Interviewer: A phenylalanine near the N terminus marks the site on our target, a tRNA methyltransferase from Anaerobacillus, or possibly one domain of it.

The target sequence is MNPFILQMVNHKLNTLTKEELIQYAKQYQFKISDAQATKIIAILRSERIDVTNKAQRERILAKVKQQIDAKTEKQVNEMLKQYDQYL

The starting minibinder is DLKRFFRFAAKDYIFVHPKEFKKAAKDDEELRRLAKRRAREVVEFAVEEGGLDYSDDEVEDLIDAFAEQLFEVAKAN

Here is the predicted structure of the unmutated complex.
Amino acid sequence: MNPFILQMVNHKLNTLTKEELIQYAKQYQFKISDAQATKIIAILRSERIDVTNKAQRERILAKVKQQIDAKTEKQVNEMLKQYDQYL
Amino acid sequence: DLKRFFRFAAKDYIFVHPKEFKKAAKDDEELRRLAKRRAREVVEFAVEEGGLDYSDDEVEDLIDAFAEQLFEVAKAN
């Protein structure tokens, strides 16, 4: 695992803005409303993200499912999975 | 595979900053300066924030590698 790659990924997830999230969703052709994006960002900011922490990933995805819906959880999971190939 | 990651990161960065790179892409020298400047900001912050123990030369190599991918991705668009 390259520690520089890990740091760049973690930094991105810990600094992701609502506006950036909406743009990423468009890139994957997902429809995420402003209200949904606000909730997702709040969940991401509730913990300091370490993308290698599988328990944390499961907690974050469970919060997305519980606070928004299962469809949004799957969309967020798909976006997170894009980093796995580099880690 | 750092090169593959930098290409992914470059696509991501340009997607979020499209006007800046689209304008610069019309002049290779300007694009190279922009790519280097943005790569330096990103790389130096990541190394410092992560407390990574890289030499100045290693940091500059990372900056050059990311800048190359920013340049290439911007030109391909």

How do they meet?

Designer: Every structure and binding effect here is a computed prediction, with nothing measured at the bench. That phenylalanine, target F4, is surrounded by binder F6, V43, A46, V47, L52, Y54 and L62. The binder's first helix also lies across target I5, M8, V9 and Y86 and extends to target E20, Q23 and Y24. Each candidate is compared with the working design, the best binder so far.

Interviewer: Is there any binding benefit from V16A+L62I?

Designer: No predicted benefit, and no harm. In the first helix, alanine gives up valine's contact with target E20 and only grazes target Q23. In the fourth, isoleucine meets target F4 as leucine does. The starting design stays.

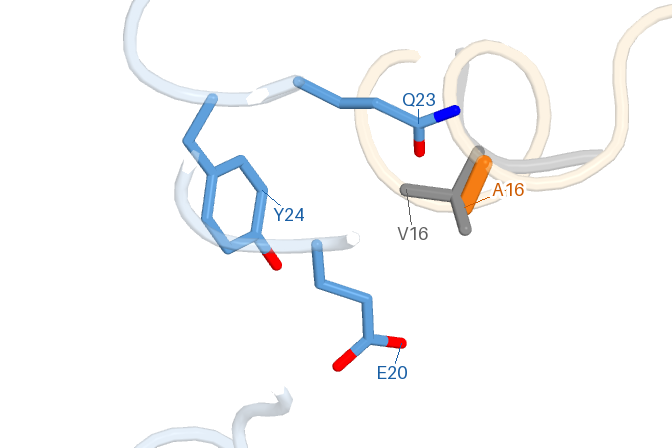
V16A near target E20, Q23 and Y24, with the old side chain gray, the new one orange and target residues blue. Only one of the repeated predictions is pictured each time, with dashes for its possible hydrogen bonds; the text goes by what most predictions agree on, which may be fewer bonds.

Interviewer: Is F5Q an improvement or a regression?

Designer: A large predicted regression. Binder F5, in the first helix, covers target I5, M8, V9 and Y86, and with glutamine the binder cannot be placed reliably. A polar amide is probably a poor match for that greasy patch.

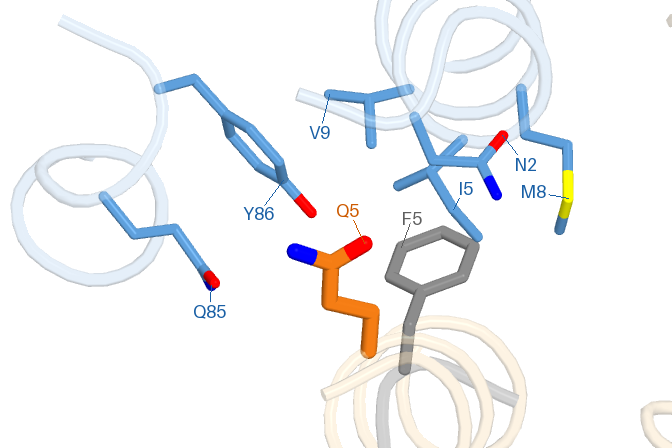
F5Q beside target I5, M8, V9 and Y86.

Interviewer: What happens to affinity with V16L?

Designer: Predicted affinity rises. Valine reaches only target E20, while the longer leucine also rests against target Q23 and Y24, plausibly burying more surface. Binder R4 gains a hydrogen bond to the backbone of target Q85 too. V16L enters the working design.

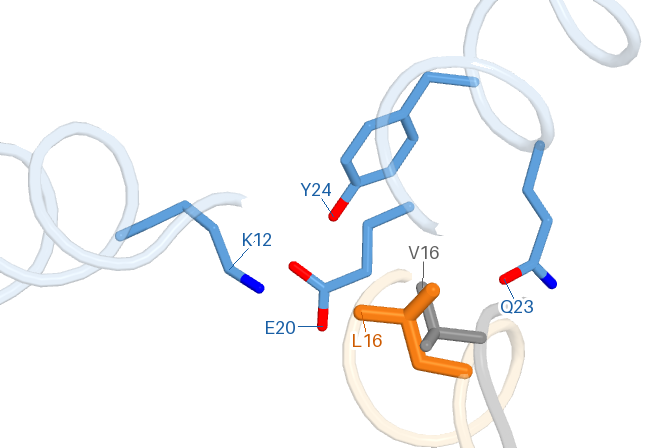
V16L with target K12, E20, Q23 and Y24.

Interviewer: Can you tell me whether L52Y+Y54F damages the interface?

Designer: Yes, binding is expected to suffer. In this binder loop, residue 52 keeps target P3 and gains a backbone hydrogen bond to target Q7, but loses target F4. Residue 54 now touches target P3 as well as F4. Losing leucine's fit against the ring may outweigh the gains, though neither mutation is tested alone.

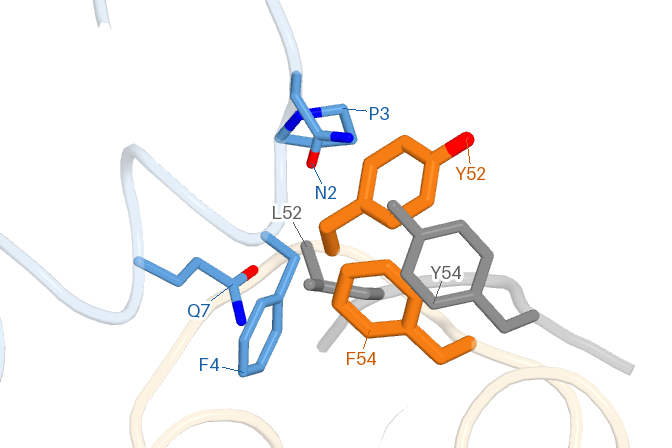
L52Y+Y54F around target P3, F4 and Q7.

Interviewer: Does L52V+Y54A bring any benefit?

Designer: None. It's a severe predicted liability. Valine touches target Q7 instead of P3 and F4, and alanine makes no lasting contact. Shrinking both loop residues probably uncovers one side of target F4.

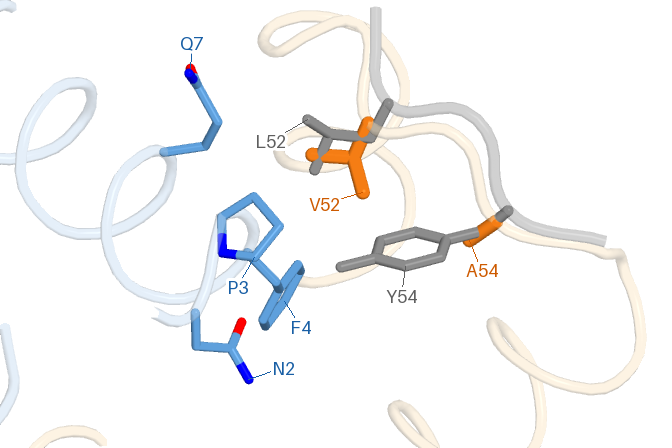
L52V+Y54A around target P3, F4 and Q7.

Interviewer: Is F5Y+Y54E a step forward or back?

Designer: A step back in predicted binding. Tyrosine at binder position 5 keeps phenylalanine's partners, whereas glutamate at 54 lets go of target F4. I suspect the exchange of a ring for a charge beside that hydrophobic residue, but the pair doesn't prove it.

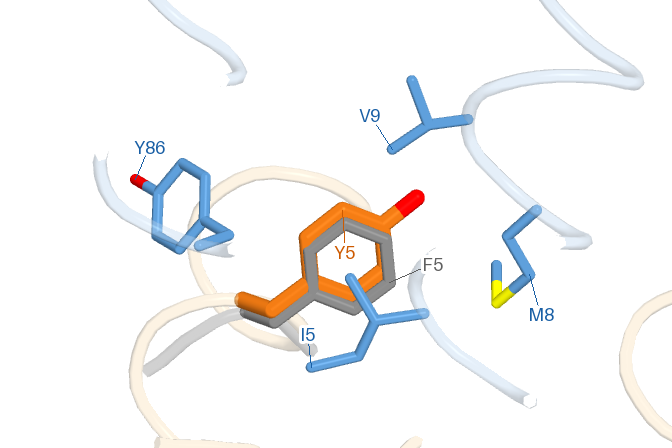
F5Y against target I5, M8, V9 and Y86.

Interviewer: How does affinity respond to F5Y+A46L?

Designer: Computed affinity holds steady. Tyrosine again covers the same patch. In the third helix, alanine at 46 touches only target F4, while leucine adds target Q7, M8 and H11. Binder D12 also forms a salt bridge with target K12. The contacts don't explain why these additions yield no gain, and neither mutation is kept.

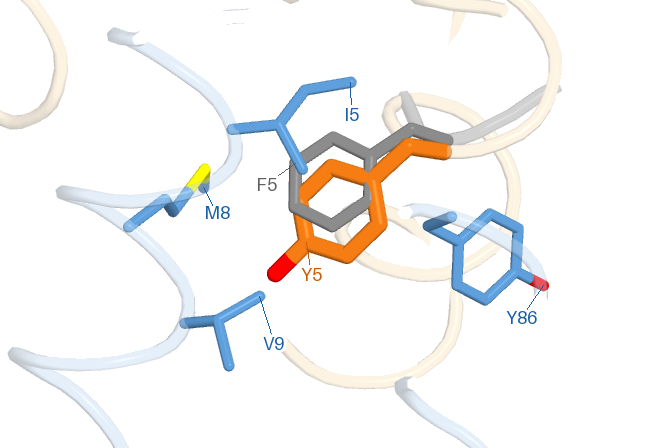
F5Y with target I5, M8, V9 and Y86.

Interviewer: Does F15R+A46Y harm the interface?

Designer: Yes, modelled binding suffers. Tyrosine at 46 spreads from target F4 to Q7, M8 and H11, hydrogen bonding to the histidine. In the first helix, arginine replaces binder F15's contacts with target Q23 and Q27 with a hydrogen bond to Q27. Binder R4 also loses its bond to the target Q85 backbone. Either the missing ring at 15 or the added bulk at 46 could be responsible.

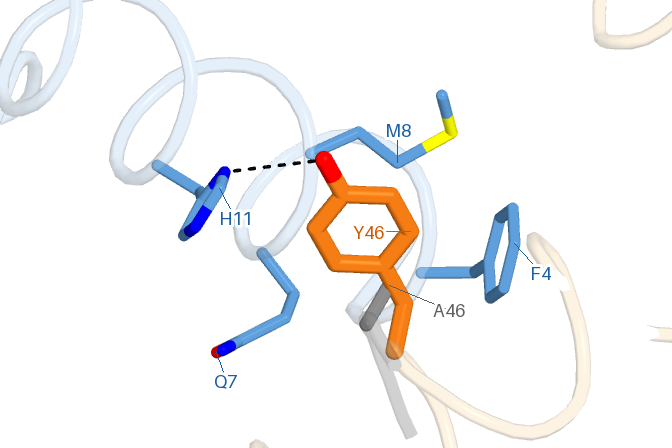
A46Y beside target F4, Q7, M8 and H11.

Interviewer: Any gain from F5I?

Designer: None, and the predicted loss is large. The contacts of binder F5 give way to a complex with no dependable arrangement. Isoleucine is hydrophobic too, so this patch seems to need the reach and flat face of a ring as well.

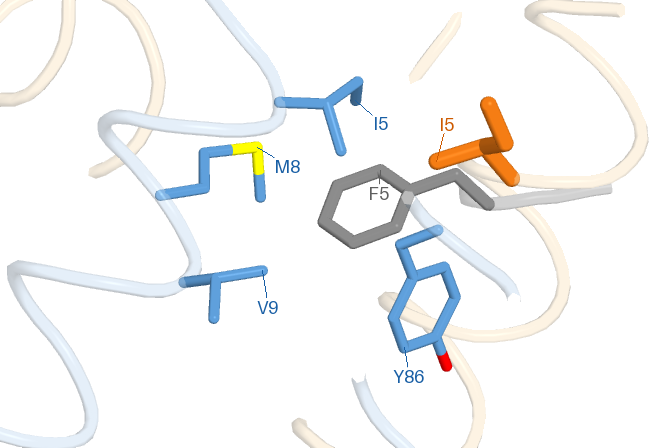
F5I near target I5, M8, V9 and Y86.

Interviewer: Is V59I better or worse than the working design?

Designer: Neither; it's predicted to perform on par. This fourth-helix position makes no stable target contact with either side chain, so the extra carbon presumably matters little. Valine stays.

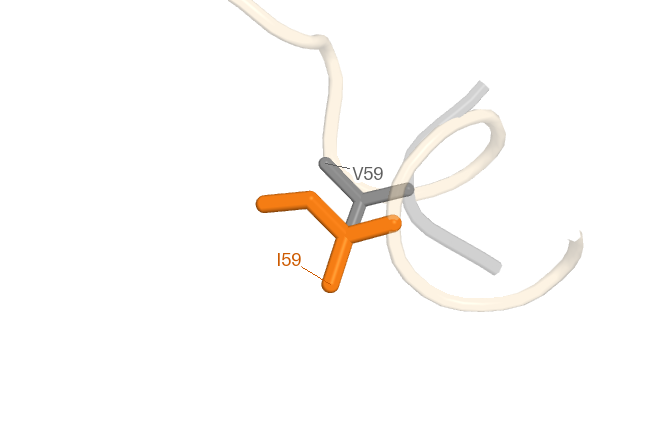
V59I, with no target residue close enough to be drawn.

Interviewer: What does F5I+F8Y do to affinity?

Designer: Predicted affinity falls sharply. Isoleucine retains target I5 and Y86 but misses M8 and V9. A helical turn along, binder residue 8 shifts from target Y83 and Y86 to Q85 and Y86, and binder R4 loses contacts with that latter pair. F5I is very costly alone, so this says little about F8Y.

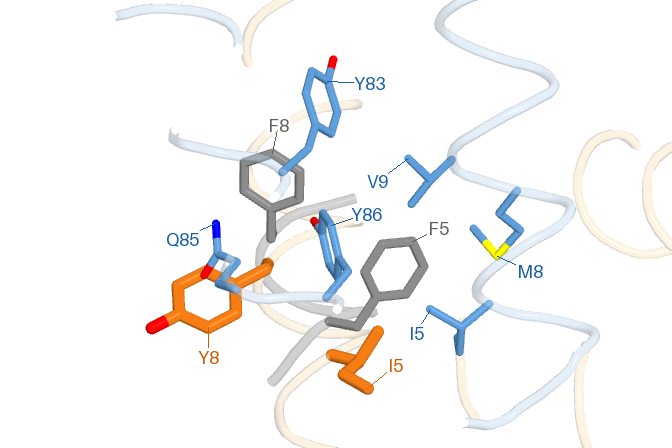
F5I+F8Y among target I5, M8, V9, Y83, Q85 and Y86.

Interviewer: Would F15E+V43L damage the interface?

Designer: Yes, binding is predicted to suffer badly. Glutamate keeps target Q27 but loses Q23, while leucine in the third helix adds target M8 to valine's contact with F4. Binder A46 comes away from target F4, and hydrogen bonds from binder D12 to target Y24 and binder R4 to the target Q85 backbone disappear. The charge at 15, crowding at 43, or both may unsettle the fit.

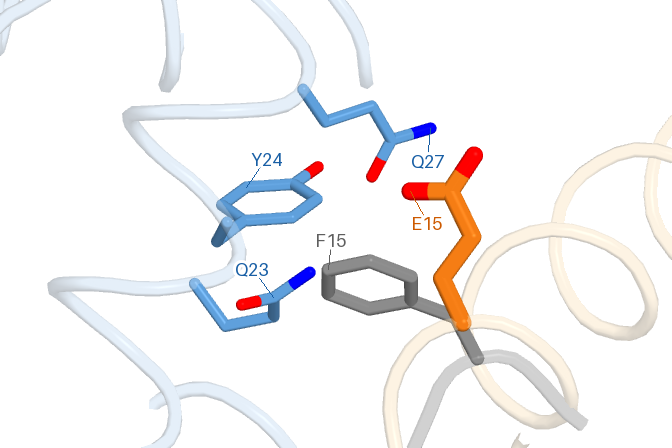
F15E beside target Q23, Y24 and Q27.

Interviewer: Does binding benefit from F8K?

Designer: No, it's a predicted liability. Lysine still lies against target Y83 and Y86 and adds a hydrogen bond to target Y28, but those same bonds from binder R4 and D12 are lost. A flexible, charged chain probably suits the tyrosine rings less well than phenylalanine does.

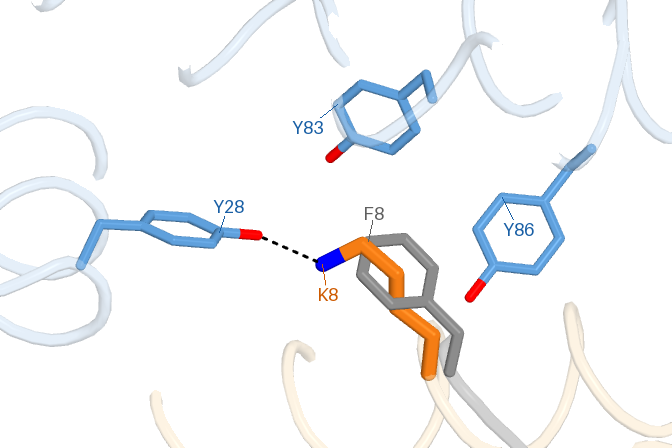
F8K with target Y28, Y83 and Y86.

Interviewer: Is A46N+E48K an improvement or a regression?

Designer: A predicted improvement. Asparagine keeps alanine's contact with target F4, reaches Q7 and M8, and hydrogen bonds to Q7. A compact amide seems well suited to this polar rim of the hydrophobic patch. Binder residue 48 has no persistent contact before or after, but its charge reversal could still contribute. Both mutations join the working design.

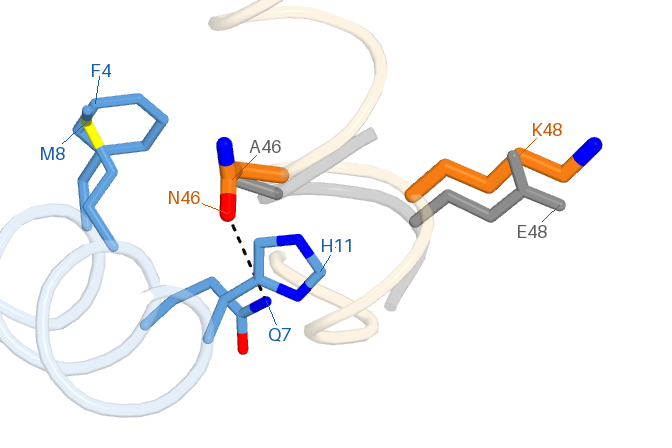
A46N+E48K near target F4, Q7, M8 and H11.

Interviewer: Where does affinity go with L16T+F45L?

Designer: It holds steady in the prediction. Threonine leaves target E20 and merely brushes Q23, while leucine at 45, in the third helix, keeps phenylalanine's contact with target H11. The two effects might offset each other. The working design is unchanged.

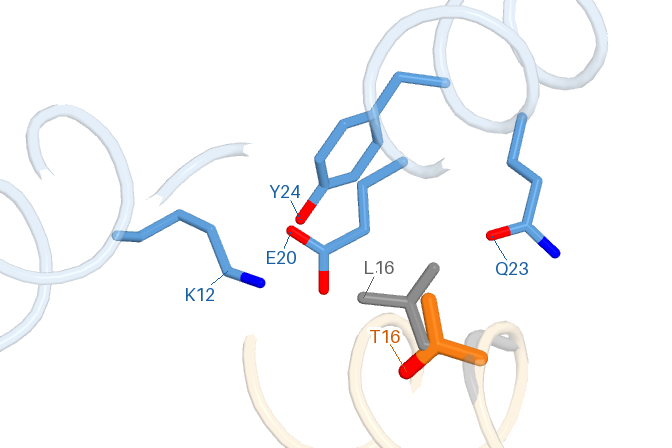
L16T near target K12, E20, Q23 and Y24.

Interviewer: Does L2I+F15I hurt the interface?

Designer: No, binding is expected to hold. Binder residue 2 still meets target I5. Isoleucine at 15 keeps target Q27 but loses Q23 and Y24, and binder D12 moves its hydrogen bond from target Y24 to Y28. The ring at 15 thus looks dispensable here, perhaps because its replacement is nonpolar. The pair isn't adopted.

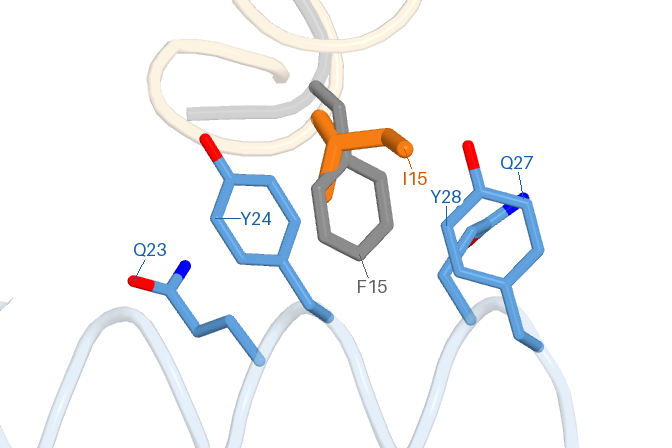
F15I with target Q23, Y24, Q27 and Y28.

Interviewer: Any binding benefit from F6L+F45L?

Designer: Yes, a predicted benefit, although leucine at 6, in the first helix, only skims target F4, where phenylalanine sits against it. Residue 45 stays on target H11, which gains a contact from binder N46 and a hydrogen bond from binder E49. Meanwhile, binder N46 leaves target F4 and binder L52 leaves target Q7. The smaller side chains may let the third helix settle toward the histidine, but neither can take sole credit. Both are carried forward.

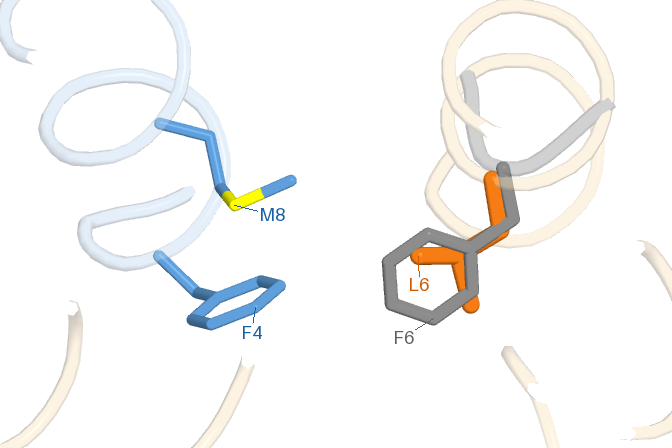
F6L beside target F4 and M8.

Interviewer: Does R4S improve on the working design or fall behind it?

Designer: Neither; computed binding is on par. In the first helix, arginine hydrogen bonds to target Q85 and leans on Y86, whereas serine scarcely reaches Y86. Binder L16 also loses target Q23. Arginine's bond may be worth little because water can replace it. The mutation isn't kept.

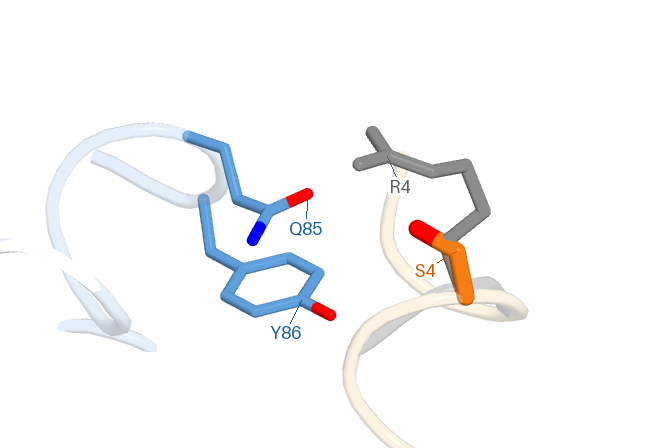
R4S near target Q85 and Y86.

Interviewer: Which design is best overall?

Designer: The one carrying F6L+V16L+F45L+A46N+E48K. It is predicted to bind far better than the start, with a confidently modelled interface.

Its sequence is DLKRFLRFAAKDYIFLHPKEFKKAAKDDEELRRLAKRRAREVVELNVKEGGLDYSDDEVEDLIDAFAEQLFEVAKAN

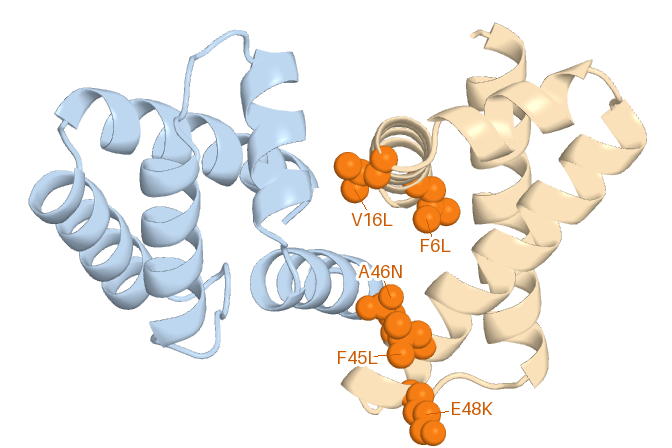
The final complex, with the target pale blue, the binder pale orange and side chains that differ from the start as orange spheres.

Interviewer: So what does this target want from a binder?

Designer: The predictions favor aromatic rings at binder position 5, over target I5, M8, V9 and Y86, and at position 8, against target Y83 and Y86. They favor enclosing target F4 with binder V43, V47, L52, Y54 and L62. Further along the first helix, they prefer a nonpolar residue at 15 and leucine over valine at 16. Asparagine at 46, bonding to target Q7, does well alongside lysine at 48, as do leucines together at 6 and 45. Binder positions 4 and 59 tolerate the changes tried.

They argue against glutamine or isoleucine at 5, lysine at 8, and shrinking the loop residues 52 and 54 together. Charges at 15 or 54 also look unfavorable, though that evidence comes only from paired mutations.